A binder for this DUF3304 domain-containing protein from Pseudomonadota faces a mixed chemical problem. The site combines strands and loops, where hydrophobic side chains that favor burial lie among charges and backbone groups that need polar partners.

The target sequence is MSKQIQSTKDWLLACLIGFALAACSWDETVAVSYGAYNHTDESIVSIVINGEGGILNASAHGEGGGVCCVVLPKRWRQGLMATIKWQEDDIPIFNPDGTRQFIDGVPATKESPWKERTVEVPKYEGELGTFFIHIFPGDEVKVLVHKYAAGYEGHPFPHPDSDKSPKGK

The starting binder, a two-helix minibinder of 73 residues, is NAAKEWIRRQFRKDLRELAERLRASLERLAAAAEINGDSLAVQLRLLRGQIDQVRENRRRKERKYDRLMREAR

Computed backbone of the complex, before any changes:
């Protein structure tokens, strides 16, 4: 009897603590648009943030963006993390002799593996803009929350396309 | 022929998957509008961005499957 009552009180206390922790973490949030800059030689066909998304893509040395949304705390806090998953284009399959493999008359390909990085979100203040994802060679990922695109004031990383805007003719 | 029919089925399968991703992204857009209290104009701008990304994904799939159709044996 007393052990069962004590176990029930422990369960109730654990539930109350869980609820209180959830309530304490109930800070105001904002949903911001997000985009990506691809600094690699591979096309990126899908990008997922914190388990959501998948429509964002960026060609090699290009960008994609203006998609909704990632949810962030309105006020930045130490230790804020984001998990970025991305998938590159399909991989053609070759026979041992170096020729392209065909299966039942169809050129064979396989899906690229998903890549993943969990990274710190740098401090942001004031007016939130866009959540930017930079993917670099060697599977290096950097993120930031900033109101200006790469190549403009305060954005710490370059645009991956060195020839950004051909002049009109 | 059987290879070309298989390729067409895979294309349609990929388009259905893309449509589901768009549907899910629109649900996220609606949720974001609730969080932010966004004006209709802001919501329409974000919707356009999502559609543009899906259109680019569809074009990528079209080019892929056009190549497979040309190379099929």
């Amino acid at each position: 009897m007393s052990k069962q009552i004590q176990s029930t009180k422990d369960w109730l206390l654990a539930c109350l603590i869980g609820f209180a922790l959830a309530a304490c973490s109930w800070d105001e949030t904002v949903a911001v648009s997000y985009g990506a800059y691809n600094h690699t030689d591979e096309s990126i066909v899908s990008i997922v943030i914190n388990g959501e998304g998948g429509i964002l893509n960026a060609s090699a040395h290009g960008e994609g963006g203006g998609v909704c949304c990632v949810v962030l705390p309105k006020r930045w806090r130490q230790g804020l993390m984001a998990t970025i998953k991305w998938q590159e284009d399909d991989i053609p399959i070759f026979n041992p002799d170096g020729t392209r493999q065909f299966i039942d008359g169809v050129p064979a390909t396989k899906e690229s593996p998903w890549k993943e990085r969990t990274v710190e979100v740098p401090k942001y203040e004031g007016e939130l803009g866009t959540f930017f994802i930079h993917i670099f060679p060697g599977d290096e990922v950097k993120v930031l929350v900033h109101k200006y695109a790469a190549g403009y004031e305060g954005h710490p990383f370059p645009h991956p396309d060195s020839d950004k805007s051909p002049k009109g003719k | 022929n059987a290879a070309k029919e298989w390729i067409r089925r895979q294309f349609r399968k990929d388009l259905r998957e893309l449509a589901e991703r768009l549907r899910a992204s629109l649900e996220r857009l609606a949720a974001a509008a609730e969080i932010n209290g966004d004006s209709l104009a802001v919501q329409l701008r974000l919707l356009r961005g999502q559609i543009d990304q899906v259109r680019e994904n569809r074009r990528r799939k079209e080019r892929k499957y056009d190549r497979l159709m040309r190379e099929a044996r």

All structures and outcomes here are computed, and none has been tested experimentally. Each design is built on and compared with the reference, the best design so far. Substitutions are always in the binder.

The first design carries I7Y+N57A+R73T. Binder I7 rests on target V106, binder N57 hydrogen-bonds to the target I55 backbone, and binder R73 engages target F102 and G105. Our model estimates that the combination diminishes binding. Y7 and T73 find no steady partner, and A57, unable to hydrogen-bond through its side chain, only grazes the target. Any of these losses could be responsible.

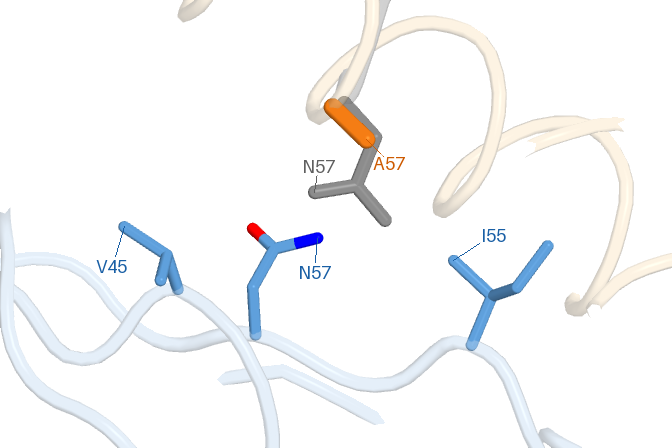
N57A beside target V45, I55 and N57, with the old side chain gray, the new orange and target residues blue. Only one of the repeated predictions is pictured each time, with dashes for its possible hydrogen bonds; the text counts only contacts that most of the models share.

In G49M+Q53D+L68W, the original G49 lies lightly against target G65–V67, Q53 meets target I55, L56 and V67 and hydrogen-bonds to target N57, and L68 touches target P107. Predicted affinity is lower. M49 reaches target G66 and W68 target V106, but D53 retains only target V67. Aspartate is probably too short for glutamine's role and lacks its hydrogen-bond donor.

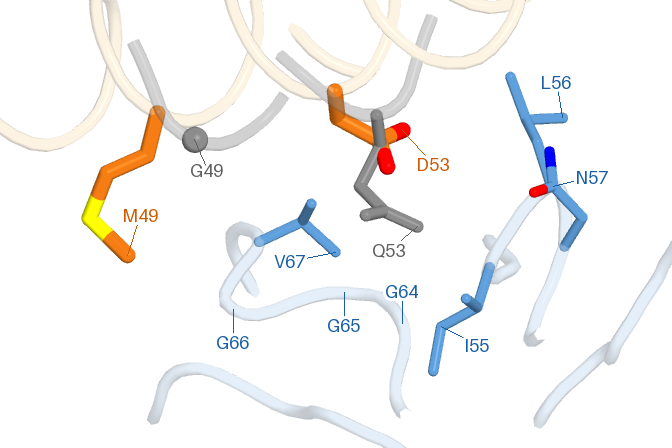
Q53D and G49M near target I55–N57 and G64–V67.

A2P+W6Y+R60Y replaces the noncontacting A2, W6 on target V106, and R60, which lies on target V45 and hydrogen-bonds to target N57. The computed binding outlook is positive, and this becomes the reference. P2 remains free and Y6 keeps its partner, while Y60 covers target S43, V45 and D89 and hydrogen-bonds to that aspartate. A ring tipped with a hydroxyl plausibly suits this partly polar patch, though its contribution is not isolated.

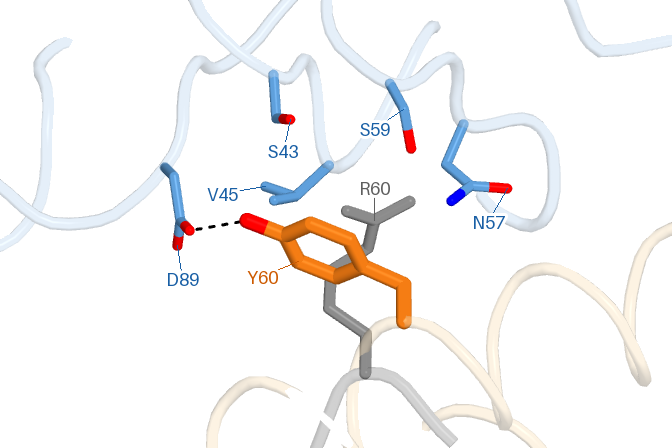
R60Y among target S43, V45, N57 and D89.

Q50E+E56Q+D66G alters three positions in the second helix. Q50 contacts target I55, V67 and C68, E56 brushes target N57, and D66 has no partner. The variant is predicted to associate less readily than the reference. Q56 gains hydrogen bonds to target N57 and E63, but E50 loses target I55. A carboxylate may be poorly accommodated among these hydrophobic residues, and glycine may also loosen the helix.

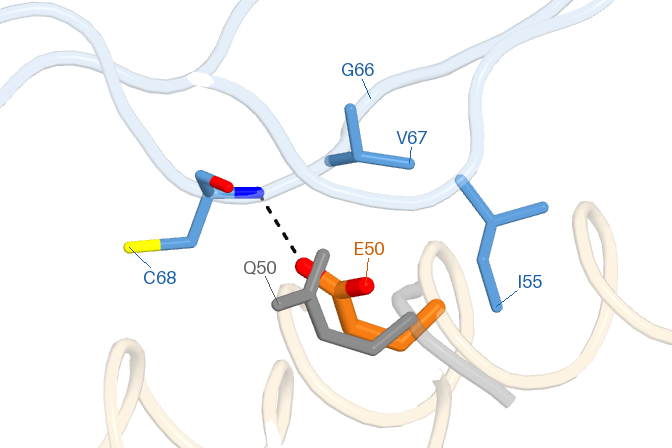
Q50E beside target I55, V67 and C68.

Q50E+E56Q+N57K pairs two of those substitutions with a change at binder N57, which bonds to the target I55 backbone. Modelled binding falls sharply. The binder shifts, E50 loses steady contact, Q56 and K57 settle on target L56, and the first helix loses its contacts with target C68 and C69. Charge at position 50 is again a suspect.

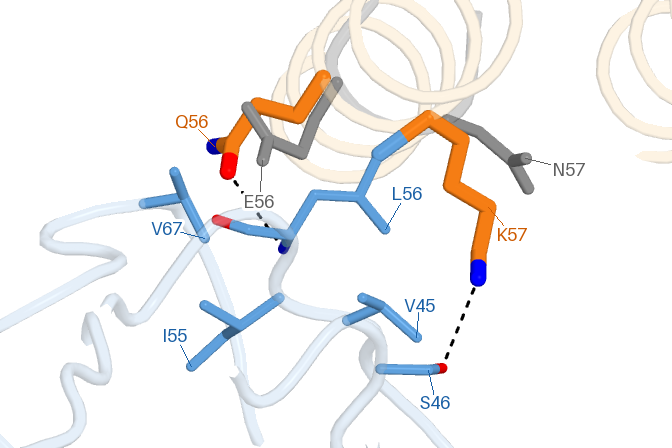
N57K and E56Q near target I55 and L56, with the old binder laid onto the new pose.

R28E+Y60R+L68I changes R28, salt-bridged to target E52, Y60 on target V45 and D89, and L68 on target P107. The prediction leaves affinity lower. I68 keeps its partner, but E28 faces the like charge of target E52, and R60 hydrogen-bonds to target N57 and S59 while relinquishing target D89. Both repulsion and the missing ring are plausible causes.

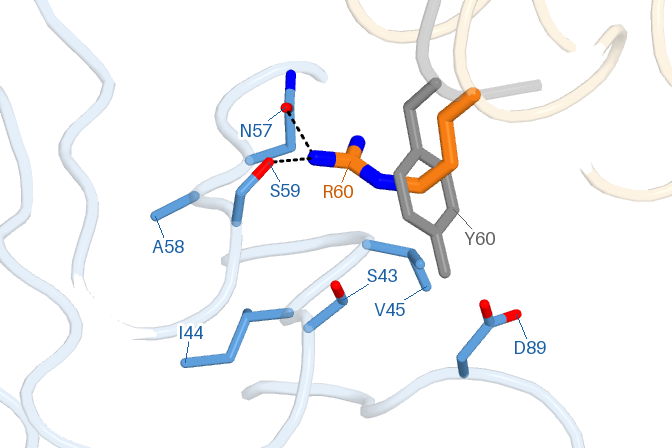
Y60R near target V45, N57, S59 and D89.

E56Q+N57K+R70A revisits binder E56 and N57, beside target N57 and I55 respectively, and truncates the noncontacting R70. The predicted outlook is neutral, so the reference stands. Q56 leans on target N57, and K57 hydrogen-bonds to target S46 and the V45 backbone. Since this pair is tolerated here, Q50E probably contributed to the earlier sharp fall.

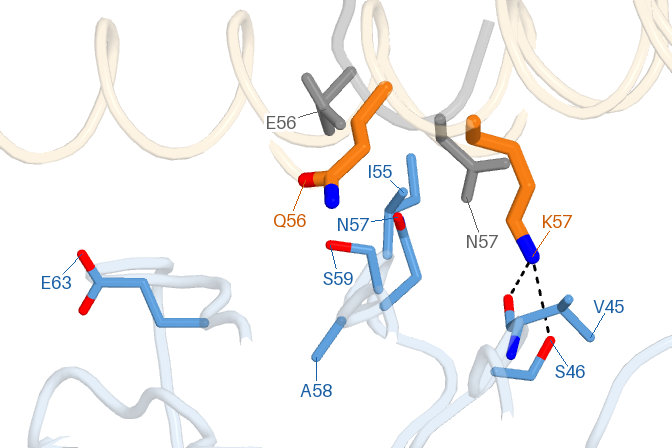
N57K and E56Q near target V45, S46 and N57.

In N36F+D38F+E56Q, the outgoing N36 hydrogen-bonds to the target A31 backbone, D38 sits unengaged in the binder's loop, and E56 skims target N57. This variant is expected to associate more readily and becomes the reference. F36 covers target V30, A31 and V71, F38 meets target A31 and C69, and Q56 hydrogen-bonds to target N57 and E63. Burial of this hydrophobic patch likely helps, although the substitutions cannot be credited separately.

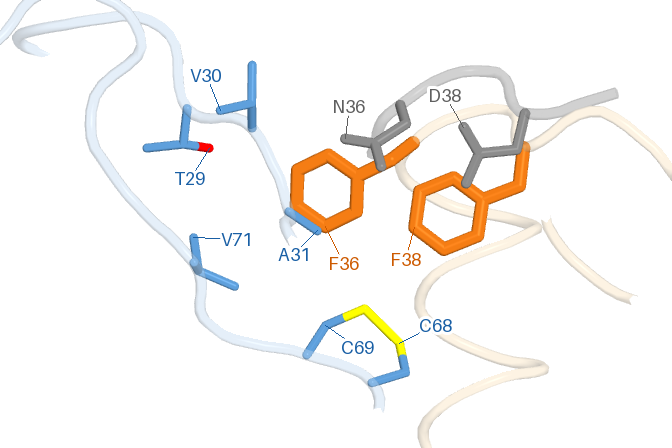
N36F and D38F against target V30, A31, C69 and V71.

R21Q+A32Q+N57E replaces R21, now only glancing target S46, G54 and I55, A32 near target C68, and binder N57, now bonded to the target V45 backbone. Our model estimates weaker binding. Q21 reaches target I55, Q32 target C68, and E57 target N57, but binder Q50 and V54 both leave target I55. Glutamate cannot donate a hydrogen bond to a backbone carbonyl, which may contribute.

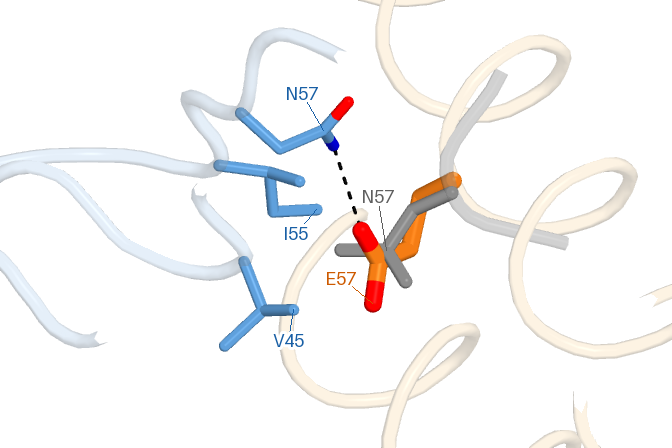
N57E near target V45, I55 and N57.

Y6T+Q53F+A72E changes Y6 on target V106, Q53 with its hydrogen bonds to target N57, and A72 at the edge of target G105 and P107. Predicted affinity is far lower. No reliable pose emerges, so contacts cannot explain the result, although phenylalanine lacks the amide used at position 53.

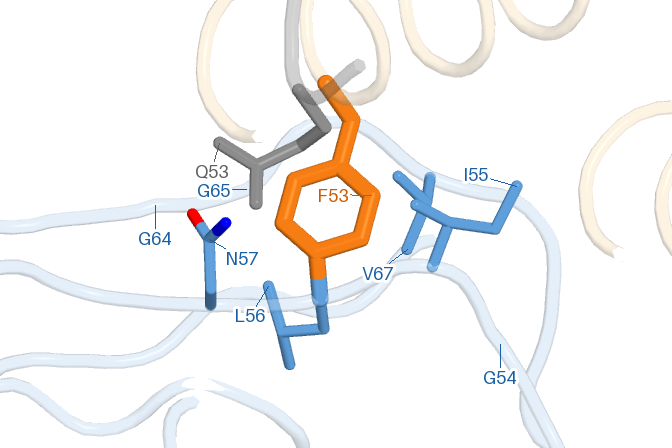
Q53F near target I55–N57 and V67.

R21E+L22H+Q56N alters R21 and L22, both marginal to target I55, and Q56, hydrogen-bonded to target N57 and E63. The modelled outlook is negative. E21 lies on target I55, H22 is unengaged, N56 scarcely reaches target N57, and binder Q50 loses its contacts. Asparagine offers the same amide as glutamine, but apparently too little reach.

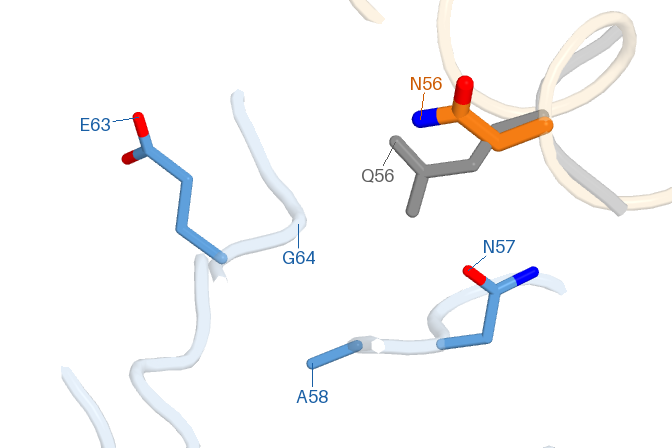
Q56N beside target N57 and E63.

I7T+R21V+R63W replaces I7 on target V106 and two arginines that lightly touch target I55 and S59, respectively. The variant is predicted to associate far less readily. Its placement is too uncertain to interpret, though two β-branched residues might destabilize the first helix.

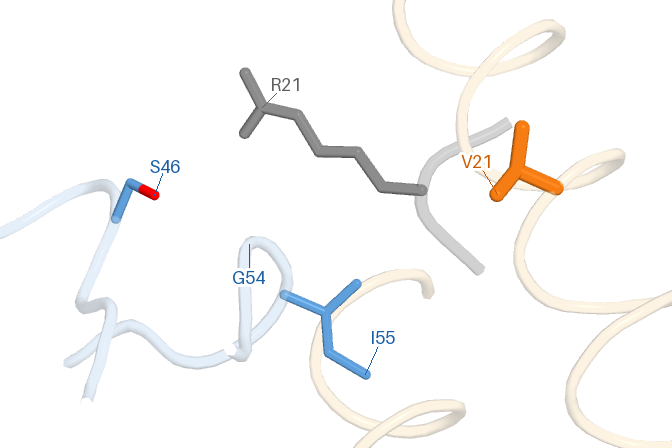
R21V near target S46, G54 and I55, with the variant laid onto the earlier pose.

R28L+Q53W+E71M affects R28, now barely reaching target E52, Q53 at target N57, and E71, salt-bridged to target R100. Our model estimates a large loss of binding. L28 grazes target C68, and M71 lies against target R100, F102 and P107. W53 bonds to the target I55 backbone but abandons target N57, while binder Q50 and V54 lose target I55, suggesting that the indole disrupts its neighbors.

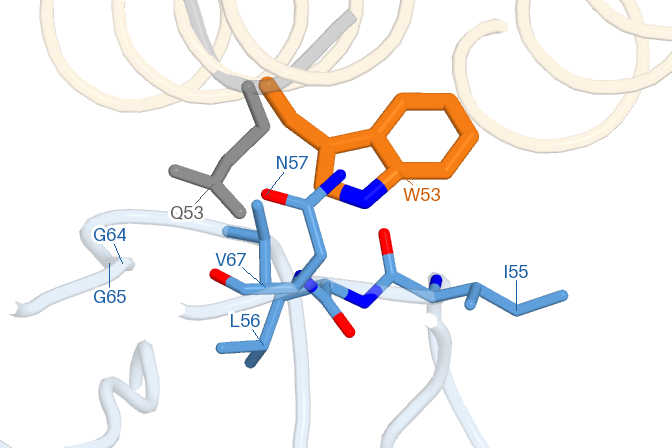
Q53W among target I55, L56, N57 and V67.

F38L+L46F+E71G changes F38 on target A31 and C69, L46 on target C68, and E71 opposite target R100. Computed affinity stays about where it was, and the reference is kept. L38 disengages and G71 forfeits the salt bridge, while F46 spreads over target S33 and V67–C69. Either that wider contact compensates or the lost interactions matter little.

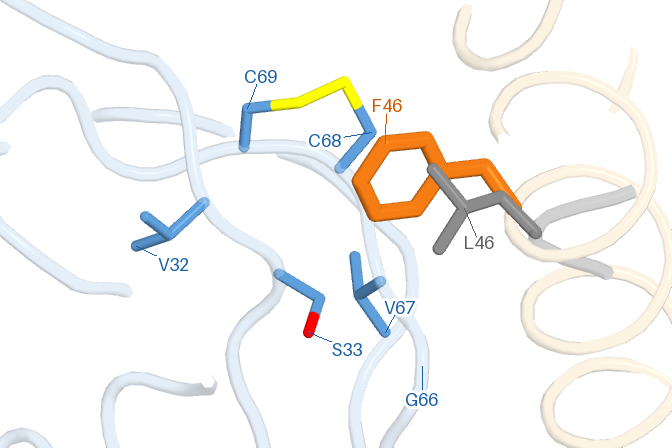
L46F against target S33 and V67–C69.

F38Q+Q56R+N57D replaces F38 on target A31 and C69, Q56 at target N57 and E63, and binder N57 at target V45. The predicted outlook is strongly negative. Q38 hardly touches its patch, R56 turns to the target G65 backbone, D57 moves to target L56 and N57, and binder Q50 loses target I55 and C68. The new charges appear to rearrange the central hydrogen bonds unfavorably.

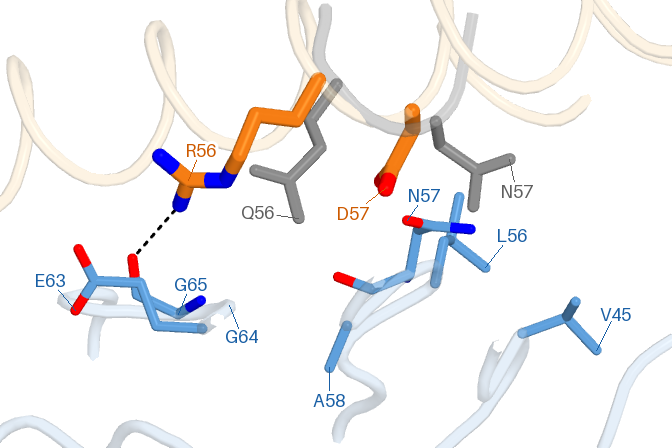
Q56R and N57D near target V45, L56, N57 and E63–G65.

R21H+L46F+G49L alters R21 near target I55, L46 on target C68, and G49 beside target G65 and G66. Association is expected to be much poorer. H21 bonds to the target I55 backbone, F46 again broadens its contact, and L49 presses on target G66, while binder Q53 loses hydrogen bonds to target N57. As with methionine earlier, bulk at position 49 may hold the helix away.

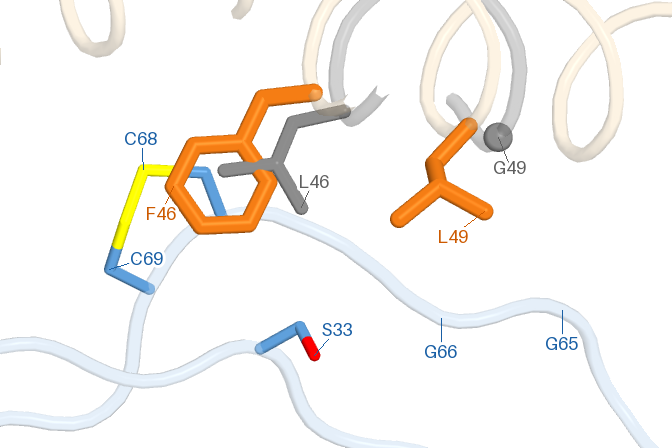
L46F and G49L beside target S33, G65, G66, C68 and C69.

S25T+K64L+E71F changes S25 on target I55, along with K64 and E71, salt-bridged to target D90 and R100. Modelled binding drops steeply, and no dependable pose remains to show why. Losing the E71 bridge was tolerated before, so the cause may be the removal of both bridges or the new side chains themselves.

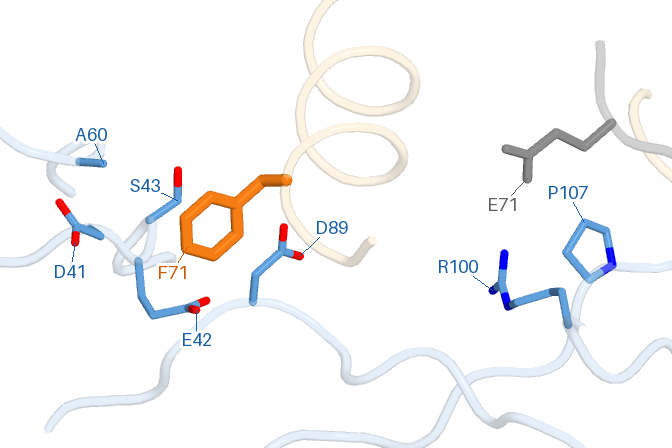
E71F near target R100 and P107, with the variant laid onto the earlier pose.

L29W+L46W+Q53L replaces both leucines on target C68 and the glutamine bonded to target N57. Affinity is predicted to be much lower. The binder moves, W29 makes only glancing contact, W46 lands on target C69, L53 loses target N57, and binder F36 leaves target V30 and A31. The tryptophans may be too large, and leucine cannot replace an amide.

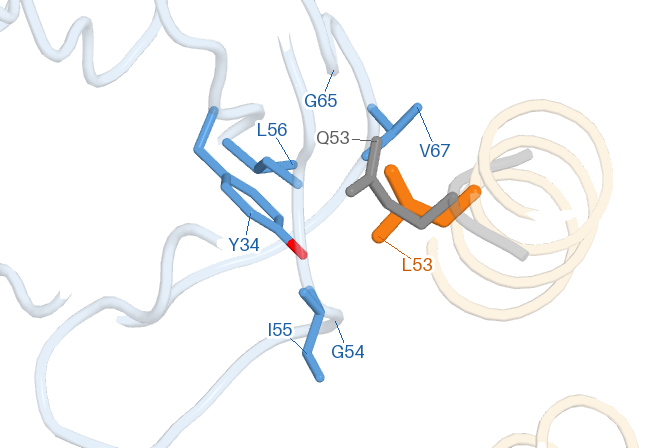
Q53L near target G54–L56 and V67, with the old binder laid onto the new pose.

The best design overall therefore combines A2P+W6Y+R60Y with N36F+D38F+E56Q. Its interface is modelled with confidence, and it is predicted to bind far better than the starting design.

Its sequence is NPAKEYIRRQFRKDLRELAERLRASLERLAAAAEIFGFSLAVQLRLLRGQIDQVRQNRRYKERKYDRLMREAR

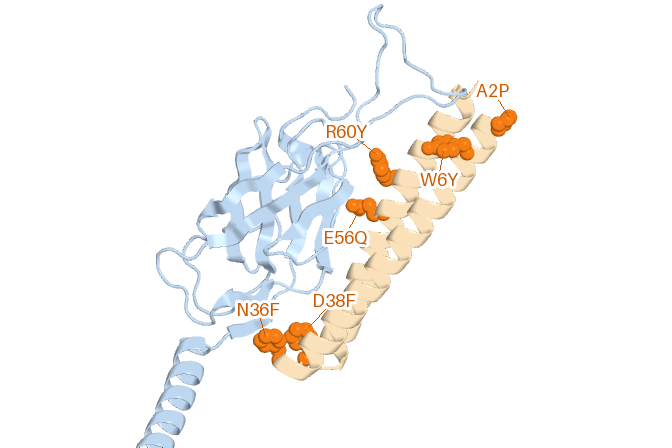
The final complex, with the target pale blue, the binder pale orange and substituted side chains as orange spheres.

The predictions favor a center of neutral amides flanked by hydrophobic contacts. Binder Q50, Q53 and Q56 supply reach and hydrogen bonds across target I55–N57, E63, V67 and C68, with asparagine or possibly lysine at binder position 57. On one side, the preferred arrangement has binder F36 and F38 over target V30, A31, C69 and V71, and binder L29 and L46 on target C68. On the other, binder Y60 spans target V45 and D89, Y6 and I7 cover target V106, and K64 and E71 pair with target D90 and R100, although the latter bridge appears dispensable in one setting.

With the caveat that substitutions were always tested in groups, the predictions argue against replacing binder Q53, shortening Q56 or enlarging G49. They also disfavor acidic residues at binder positions 50 and 57 or opposite target E52, and new contacts gained at the expense of the central hydrogen bonds.